# Antibody variants against a Spo0E family phosphatase

The target is the Spo0E family sporulation regulatory protein-aspartic acid phosphatase of Senegalia massiliensis.

Target sequence: MFLNYKMKSLLIVEGVKMKINEKINIFRDELNYLISINANYYEIYKLSIYIDSLILEYYREIKKNKSS

Starting antibody Fv, numbered sequentially along each chain: VH: QVHLQQSGAELLRPGTSVKMSCKASGYSFTYYYIGWTKQRPGHGLEWIGDILSEIDSTNYNEKFKGKATLTADKSSSTAYMQFSSLTSEDSAIYYCARRGISKESRFRFDYWGQGTSVTVSS VL: DIILTQDELSNPVTSGESVSISCRSSKSLVNSNGNNLLNWFLQRPGQSPQLLIYLASNRDSGVSDRFSGSGSGTDFTLEISRVKAEDVGVYYCQQLLQGTPTFGGGTKLEIK

In silico complex, binder last:
């Protein structure tokens, strides 16, 4: 089933909200990879904080869209 | 076109330091690791470390901790590697290469710089 | 650390023939997803390494279909069909399972 790929493509075209979602997914995958290879704890921690900042940005976008 | 352009050859004295560069073009620099590899005749290829400039994440081979310092400048799409306290064992060719962060690109060191030759002489 | 062992080729290869290059790992290179985290590179004389094969069997973009990778776990093979002059160089395998990637010692290909 190709639904996930088509949904991602359509979301990418729709601007900043889709861009933030794509970043979250990509960096979550990278976080899981770094954990799986026992990467340096501080670098794993920095990546997790970065992902949290993207999630906060995503919620701000949702709040802005609800106000409009 | 993806391209990695490395700085020129260096001839240095023991005990000094060197900073070499890797300038990227043709792609979104901050979303790819730049990794560094050392090549000496008779010692093969050694991975030194990498940097992901979007989050200033650095990973080092334990052998090179304290020796190598990796930095990047997002505005110029340039990664840097500095070696300190040079010895003759640091004489080598140093390569930069990119690696992505997606499932598709995470394991693909698909583009390499041309190499920077470092010679440490007495 | 994971040690990768590559054998030397005993003789220069005749142009147009096929050759197999081996890489053996001290530990299995299979990750939790079932992927073999093993790459192959060619370094031609005076050049930087070029990625040929990633994840044991996937050709990188623009790499000739004369190159194929196979194997799993601890034993891996790079096969080169119809060897050409441009294939001369040193072939390296690389593992990515542990946080510090390591390389094999290299296998030199020469044409007689």
């Amino acid at each position: 089933m190709f639904l996930n790929y088509k949904m991602k493509s359509l979301l990418i075209v729709e601007g900043v909200k889709m861009k933030i979602n794509e970043k979250i997914n990509i960096f979550r995958d990278e976080l899981n990879y770094l954990i799986s290879i026992n990467a340096n704890y501080y670098e794993i921690y920095k990546l997790s904080i970065y992902i949290d900042s993207l999630i906060l940005e995503y919620y701000r976008e949702i709040k802005k869209n609800k106000s409009s | 076109q993806v391209h990695l352009q490395q700085s020129g050859a260096e001839l240095l004295r023991p005990g000094t330091s060197v900073k070499m560069s890797c300038k990227a073009s043709g792609y979104s620099f901050t979303y790819y690791y730049i990794g560094w590899t050392k090549q000496r005749p008779g010692h093969g290829l050694e991975w030194i470390g990498d940097i992901l400039s979007e989050i200033d994440s650095t990973n080092y081979n334990e052998k090179f901790k304290g020796k190598a310092t990796l930095t990047a400048d997002k505005s110029s799409s340039t990664a840097y590697m500095q070696f300190s306290s040079l010895t003759s064992e640091d004489s080598a060719i140093y390569y930069c290469a990119r690696r992505g962060i997606s499932k598709e690109s995470r394991f693909r060191f698909d583009y390499w710089g041309q190499g920077t030759s470092v010679t440490v002489s007495s | 650390d994971i040690i990768l062992t590559q054998d030397e080729l005993s003789n220069p290869v005749t142009s147009g023939e096929s050759v197999s290059i081996s890489c053996r790992s001290s530990k299995s290179l299979v990750n939790s997803n079932g992927n073999n985290l093993l790459n192959w590179f060619l370094q031609r004389p005076g050049q930087s390494p070029q990625l040929l094969i990633y994840l044991a069997s996937n050709r990188d973009s623009g790499v000739s279909d004369r190159f194929s990778g196979s194997g799993s776990g601890t034993d891996f093979t790079l096969e080169i069909s119809r060897v050409k002059a441009e294939d001369v160089g040193v072939y390296y395998c690389q593992q990515l399972l542990q946080g510090t990637p390591t390389f094999g010692g290299g296998t030199k290909l020469e044409i007689k």

All structures and binding outcomes here are computed predictions, not measurements.

## 1. What do heavy p.Tyr31Asn and p.Ile55Met do?

Prediction: The variant scores far below the starting design, which remains the template for further mutations. Heavy Tyr31 lies against target Lys23 and Phe27, hydrogen-bonding to the lysine, while heavy Ile55 touches target Leu47 and Tyr50. The variant has no reliable pose, and either replacement could be responsible.

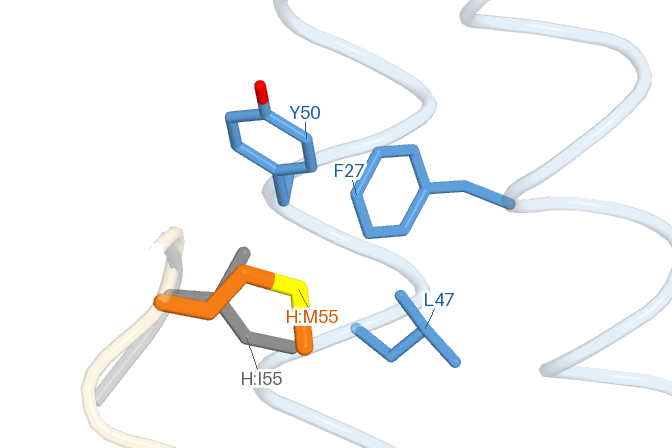
Heavy p.Ile55Met near target Phe27, Leu47 and Tyr50, with the old side chain gray, the new one orange and target residues blue. In every panel, a dashed line is a polar contact in that particular model; only those that persist from model to model count as bonds in the text.

## 2. How does heavy p.Ile101Arg fare?

Prediction: Predicted binding is sharply reduced. In CDR-H3, Ile101 rests against target Ile26, Phe27 and Glu30. Arginine might seem a good partner for the glutamate, but no convincing complex forms in the model. A long, charged side chain probably suits this largely hydrophobic patch poorly.

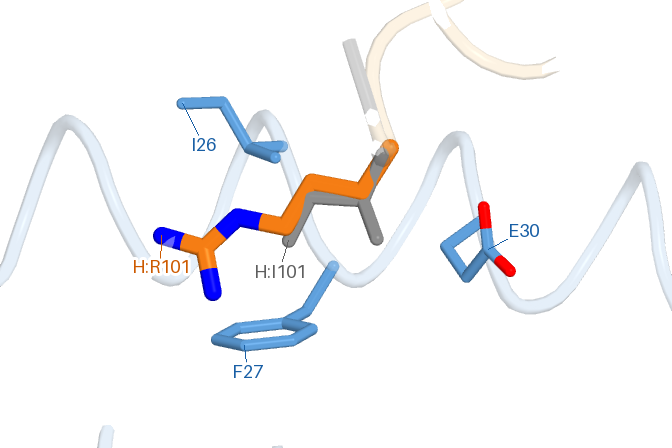
Heavy p.Ile101Arg beside target Ile26, Phe27 and Glu30.

## 3. What follows from heavy p.Glu54Tyr, p.Ile101Leu and p.Arg106Ser?

Prediction: This combination scores far below the template. Heavy Glu54 normally hydrogen-bonds to target Tyr50, and heavy Arg106 forms a salt bridge with target Glu30. Both charges disappear while position 101 stays hydrophobic, but without a dependable pose the effects cannot be separated.

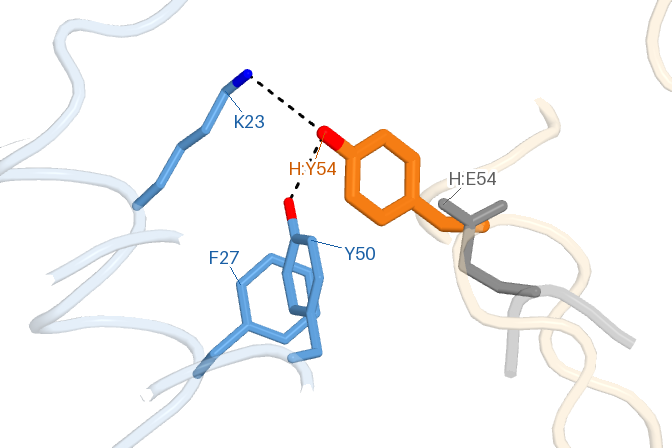
Heavy p.Glu54Tyr with target Lys23, Phe27 and Tyr50.

## 4. What about heavy p.Leu52Asp, p.Ser57Gly and p.Asn59Phe?

Prediction: Predicted binding is greatly reduced, and the placement becomes uncertain. In the template's CDR-H2, Leu52 grazes target Phe27, Ser57 hydrogen-bonds to target Glu43, and Asn59 brushes that same glutamate. Glycine and phenylalanine offer the acid no polar side chain, which may contribute.

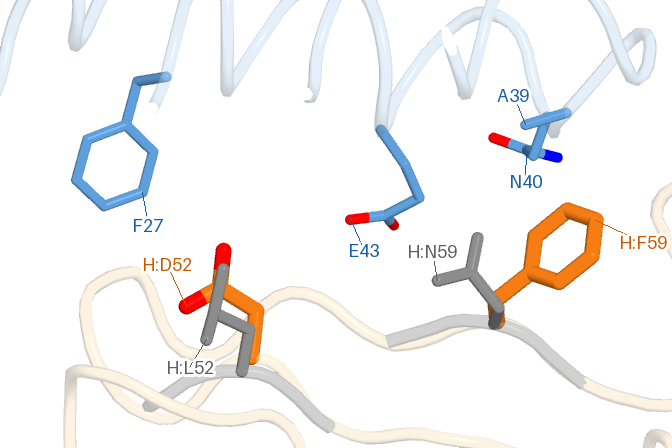
Heavy p.Leu52Asp and p.Asn59Phe, laid onto the earlier design's pose, near target Phe27, Ala39, Asn40 and Glu43.

## 5. How do heavy p.Tyr31Asp, p.Tyr33Phe and p.Thr58Ile compare?

Prediction: Together they score far below the template. The mutations remove the tyrosine hydroxyls that can bond to target Lys23 and Glu30. Heavy Thr58 binds target Glu43 through its backbone, which isoleucine could in principle still do. No trustworthy pose emerges to show which change matters.

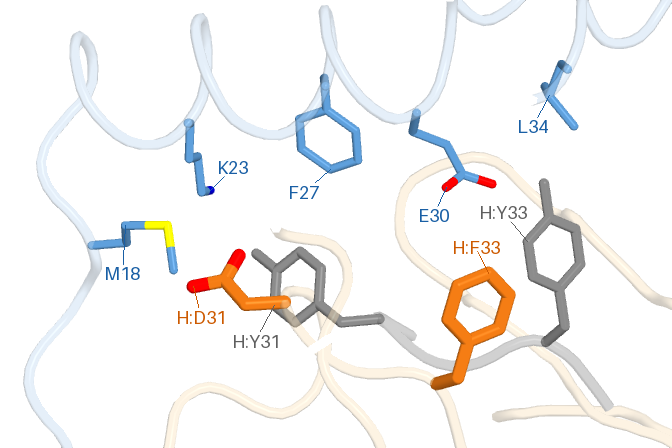
Heavy p.Tyr31Asp and p.Tyr33Phe with target Lys23, Phe27 and Glu30.

## 6. Does heavy p.Lys103Arg make a difference?

Prediction: Predicted binding is essentially unchanged, so the template keeps lysine. Lys103 leans against target Asp29, whereas arginine forms a salt bridge with it. Both are positively charged, and the new pairing may gain little over contact with water.

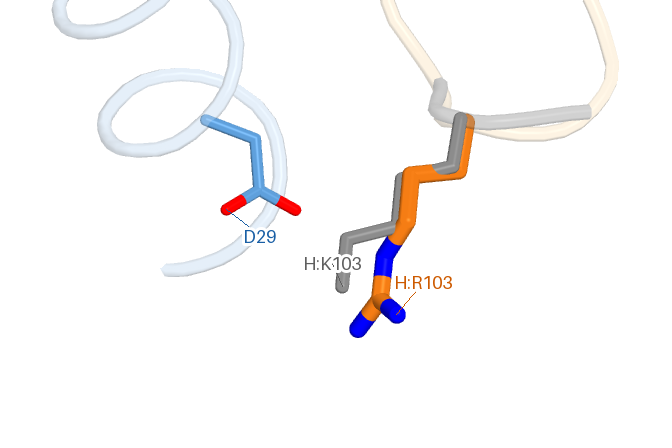
Heavy p.Lys103Arg beside target Asp29.

## 7. What happens with heavy p.Leu52Asp, heavy p.Thr58Val and light p.Gly99Asn?

Prediction: The variant scores below the template. Heavy Asp52 still only grazes target Phe27, light Asn99 brushes target Leu34 and Ile37, and heavy Val58 loses the backbone bond to target Glu43.

The antibody shifts, breaking hydrogen bonds from heavy Tyr31, heavy Ser57 and light Leu96 to target Lys23, Glu43 and Tyr33, respectively. A new salt bridge from heavy Glu54 to target Lys23 and closer contact with target Lys46 apparently do not compensate.

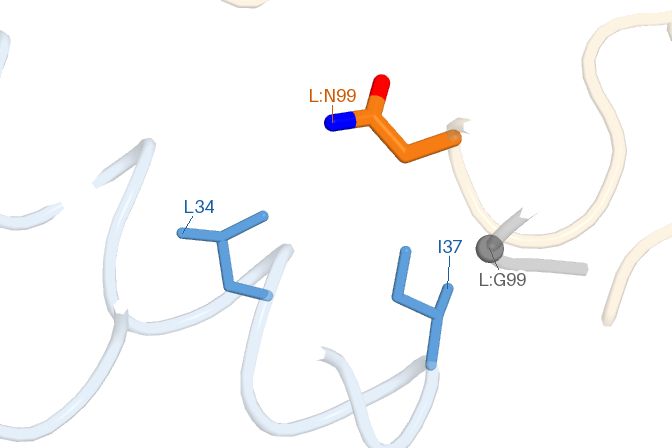
Light p.Gly99Asn near target Leu34 and Ile37.

## 8. What is the effect of heavy p.Tyr33Trp, p.Glu54Asp and p.Ser57Phe?

Prediction: Predicted binding is strongly reduced. The original residues hydrogen-bond to target Glu30, Tyr50 and Glu43, respectively. Larger rings might crowd the glutamates, and the shorter aspartate might not reach the tyrosine, but the pose is too uncertain to tell.

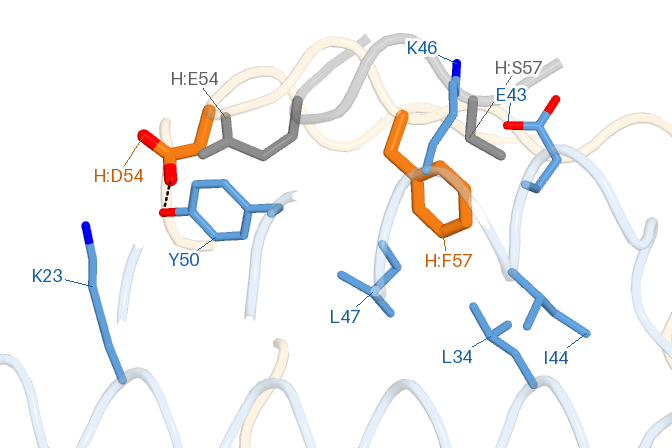
Heavy p.Ser57Phe and p.Glu54Asp with target Glu43, Lys46, Leu47 and Tyr50.

## 9. Where does heavy p.Ile55Tyr lead?

Prediction: It scores above the template and is carried forward. Tyrosine keeps isoleucine's contacts with target Leu47 and Tyr50 and also reaches target Phe27 and Lys46. Its broad ring probably covers this largely nonpolar helical surface more fully. As the only mutation, it earns the credit.

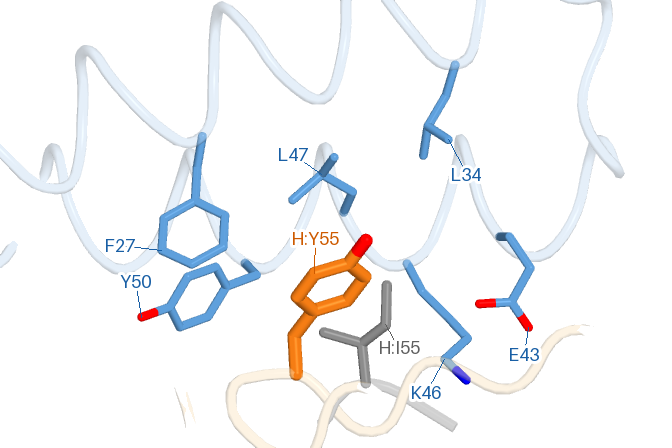
Heavy p.Ile55Tyr among target Phe27, Lys46, Leu47 and Tyr50.

## 10. What comes of heavy p.Tyr55Gln, p.Ser102Gln and p.Phe107Trp?

Prediction: The result scores far below the new template, with no settled pose. Glutamine removes the ring at heavy position 55, a plausible cause. However, tryptophan also enlarges heavy Phe107, which sits against target Tyr33. Heavy Ser102 had no lasting contact to lose.

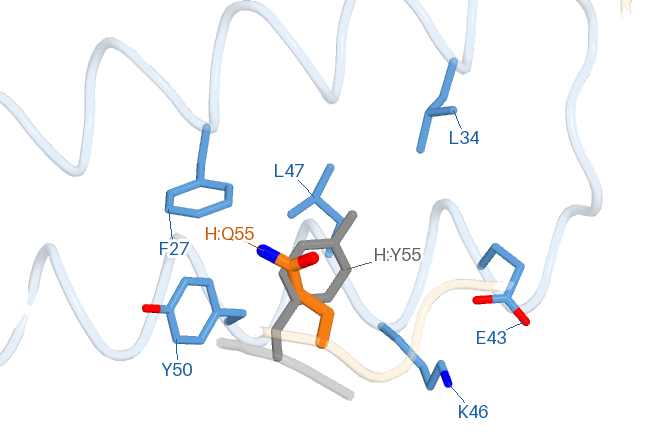
Heavy p.Tyr55Gln near target Phe27, Lys46, Leu47 and Tyr50.

## 11. How do heavy p.Gly26Tyr, p.Tyr55Trp and p.Arg106Ile perform?

Prediction: Predicted binding is markedly reduced. Heavy Gly26 only skims target Glu14, tryptophan may be too bulky for heavy Tyr55's site, and isoleucine cannot reproduce heavy Arg106's salt bridges to target Asp29 and Glu30. Lacking a credible pose, the variant singles out none of these.

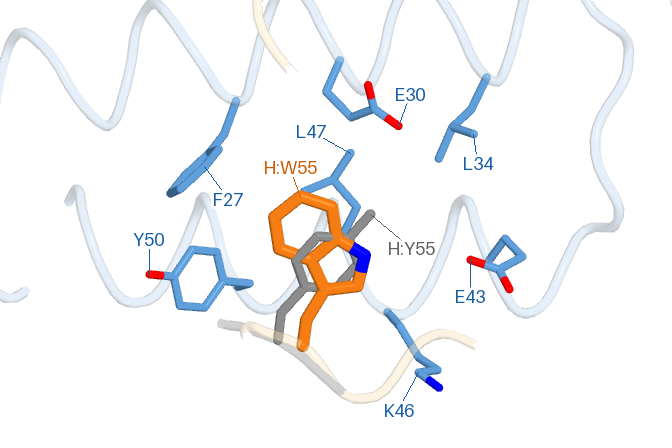
Heavy p.Tyr55Trp with target Phe27, Lys46, Leu47 and Tyr50.

## 12. What if heavy p.Tyr31Phe, p.Ser102Arg and p.Arg106Phe are combined?

Prediction: They score far below the template. In a shifted pose, heavy Phe31 still touches target Lys23 and Phe27 but loses the hydrogen bond to Lys23 and the contact with target Met18. Heavy Arg102 reaches target Ile26. Heavy Phe106 lies against target Asp29 and Tyr33 without arginine's polar bonds. The added packing apparently cannot offset the losses.

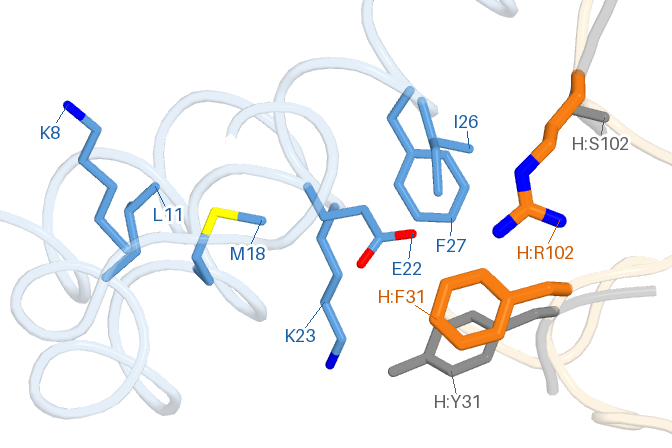
Heavy p.Tyr31Phe and p.Ser102Arg near target Met18, Lys23, Ile26 and Phe27.

## 13. What results from heavy p.Tyr31Asp, heavy p.Phe107His and light p.Leu97Pro?

Prediction: Predicted binding is heavily reduced. Heavy Asp31 retains target Met18 but lets go of Lys23 and Phe27. Heavy His107 scarcely reaches target Tyr33, and light Pro97 loses a faint contact with target Ile37. Heavy Leu52 now meets target Phe27, while heavy Ile101 leaves target Glu30. The overall loss of packing is a likely explanation.

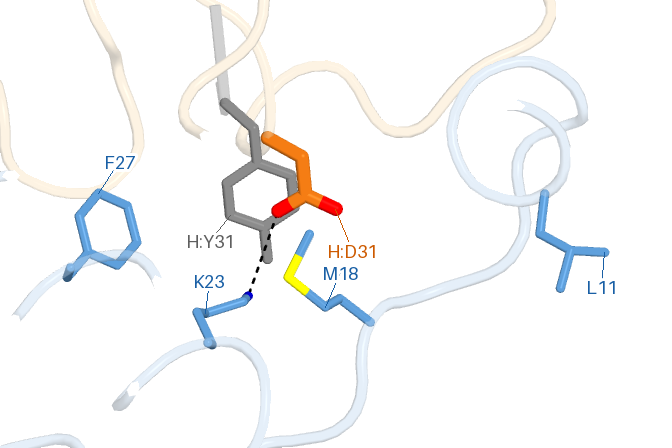
Heavy p.Tyr31Asp with target Met18, Lys23 and Phe27.

## 14. What does heavy p.Ser102Lys do alone?

Prediction: It scores about level with the template, and serine stays. Lysine reaches target Ile26, and the antibody shifts so that heavy Thr30 meets target Phe27 and heavy Tyr31 meets Ile26. Meanwhile, Tyr31 loses target Met18 and its bond to target Lys23, and heavy Lys103 leaves target Asp29. Gains and losses seem to cancel.

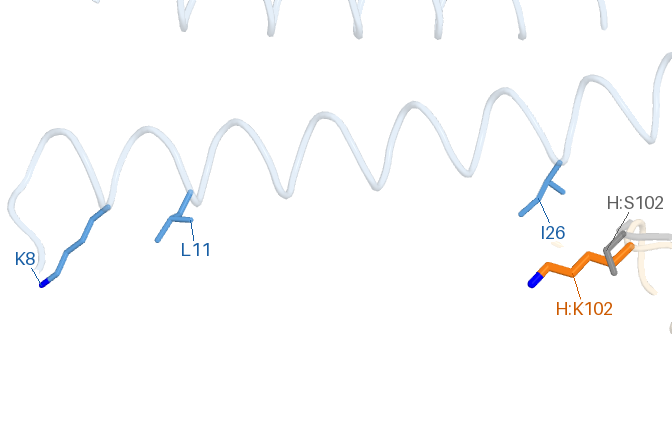
Heavy p.Ser102Lys near target Lys8, Leu11 and Ile26.

## 15. How do heavy p.Arg106Asn and p.Phe107Ala fare together?

Prediction: Predicted binding is improved, and both mutations enter the template. The smaller residues still rest against target Tyr33, with Asn106 adding a backbone hydrogen bond. Arg106's salt bridges vanish, but the pose shifts: heavy Arg99 now pairs with target Glu30, heavy Ile101 bonds backbone to backbone with Glu30, and heavy Asn59 settles against target Glu43.

Trimming both side chains may let CDR-H3 sit closer to the helix. The earlier failures therefore do not show that Arg106 is essential, though neither mutation here is tested alone.

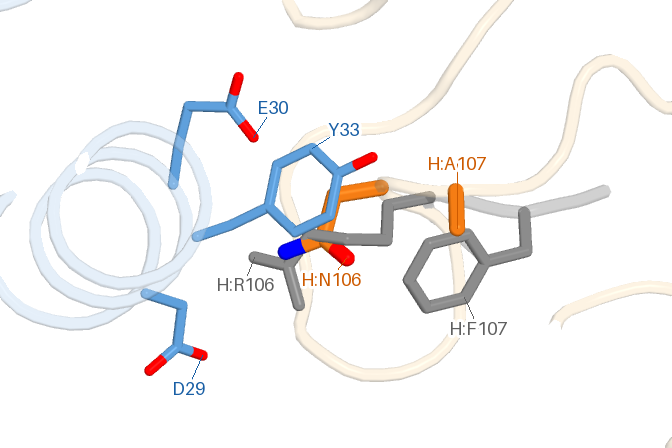
Heavy p.Arg106Asn and p.Phe107Ala beside target Asp29, Glu30 and Tyr33.

## 16. Does heavy p.Tyr32Phe matter?

Prediction: The variant leaves predicted binding about unchanged and is not kept. Either ring lies against target Ile12, suggesting that the hydroxyl contributes little here.

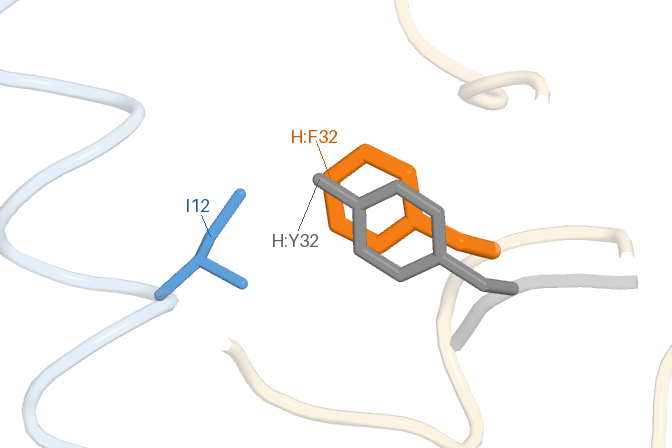
Heavy p.Tyr32Phe beside target Ile12.

## 17. What do heavy p.Ser28Asp, heavy p.Ile101Leu and light p.Gln98Gly bring?

Prediction: The variant scores above the template and replaces it. Heavy Leu101 preserves isoleucine's contacts with target Ile26, Phe27 and Glu30, so leucine alone is unlikely to explain variant 3. Light Gly98 keeps the backbone bond to target Ile37, and heavy Asp28 gives up faint contacts with target Ile12 and Gly15.

Elsewhere, heavy Tyr31 gains target Ile26, and heavy Glu54 gains target Lys23. These contacts may account for the improvement, but no single mutation can be credited.

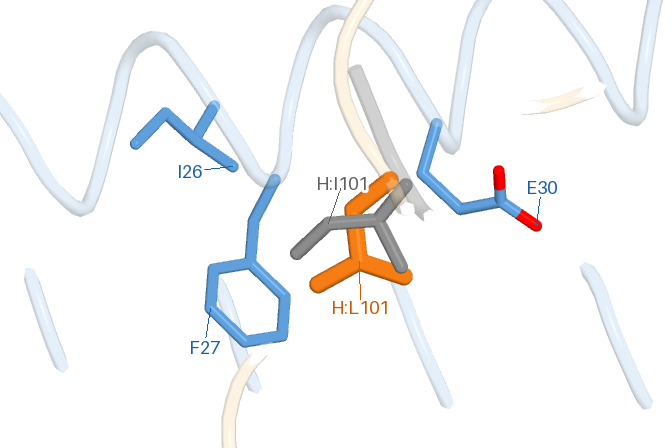
Heavy p.Ile101Leu among target Ile26, Phe27 and Glu30.

## What does this target want from a binder?

The best design carries heavy p.Ser28Asp, p.Ile55Tyr, p.Ile101Leu, p.Arg106Asn and p.Phe107Ala, plus light p.Gln98Gly. It scores far above the start, with moderate confidence in the modelled interface.

Final sequence: VH: QVHLQQSGAELLRPGTSVKMSCKASGYDFTYYYIGWTKQRPGHGLEWIGDILSEYDSTNYNEKFKGKATLTADKSSSTAYMQFSSLTSEDSAIYYCARRGLSKESNARFDYWGQGTSVTVSS VL: DIILTQDELSNPVTSGESVSISCRSSKSLVNSNGNNLLNWFLQRPGQSPQLLIYLASNRDSGVSDRFSGSGSGTDFTLEISRVKAEDVGVYYCQQLLGGTPTFGGGTKLEIK

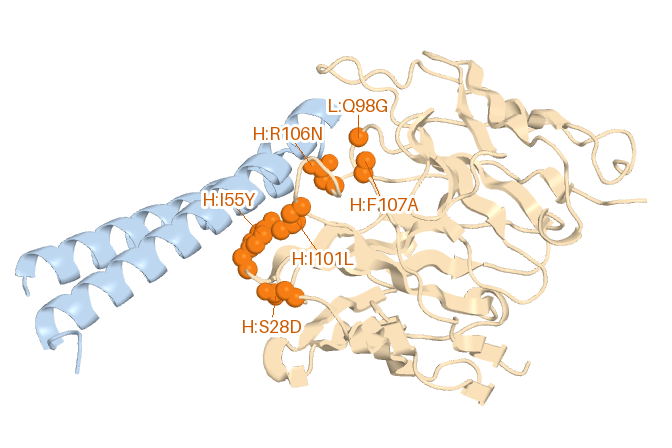
The final complex, with the target pale blue, the binder pale orange and side chains that differ from the start as orange spheres.

The predictions favor covering target Phe27 and its helical neighbors with tyrosines at heavy 31 and 55 and a branched hydrophobic residue at heavy 101. Polar partners surround this patch: heavy Tyr33 and Arg99 for target Glu30, heavy Glu54 for target Lys23 and Tyr50, and heavy Asn59 for target Glu43.

Against target Tyr33, the smaller pairing of heavy Asn106 and Ala107 is preferred. The light chain holds target Ser36 through Asn31 and Ser32, and target Ile37 through Leu37, Leu97 and the backbone of Gly98.

The clearest thing to avoid is arginine at heavy 101. Replacing heavy Tyr31, Tyr33, Glu54 or Tyr55 also looks risky, although that evidence comes only from combined mutations. Arginine at heavy 103 or lysine at heavy 102 makes a new contact without improving predicted binding.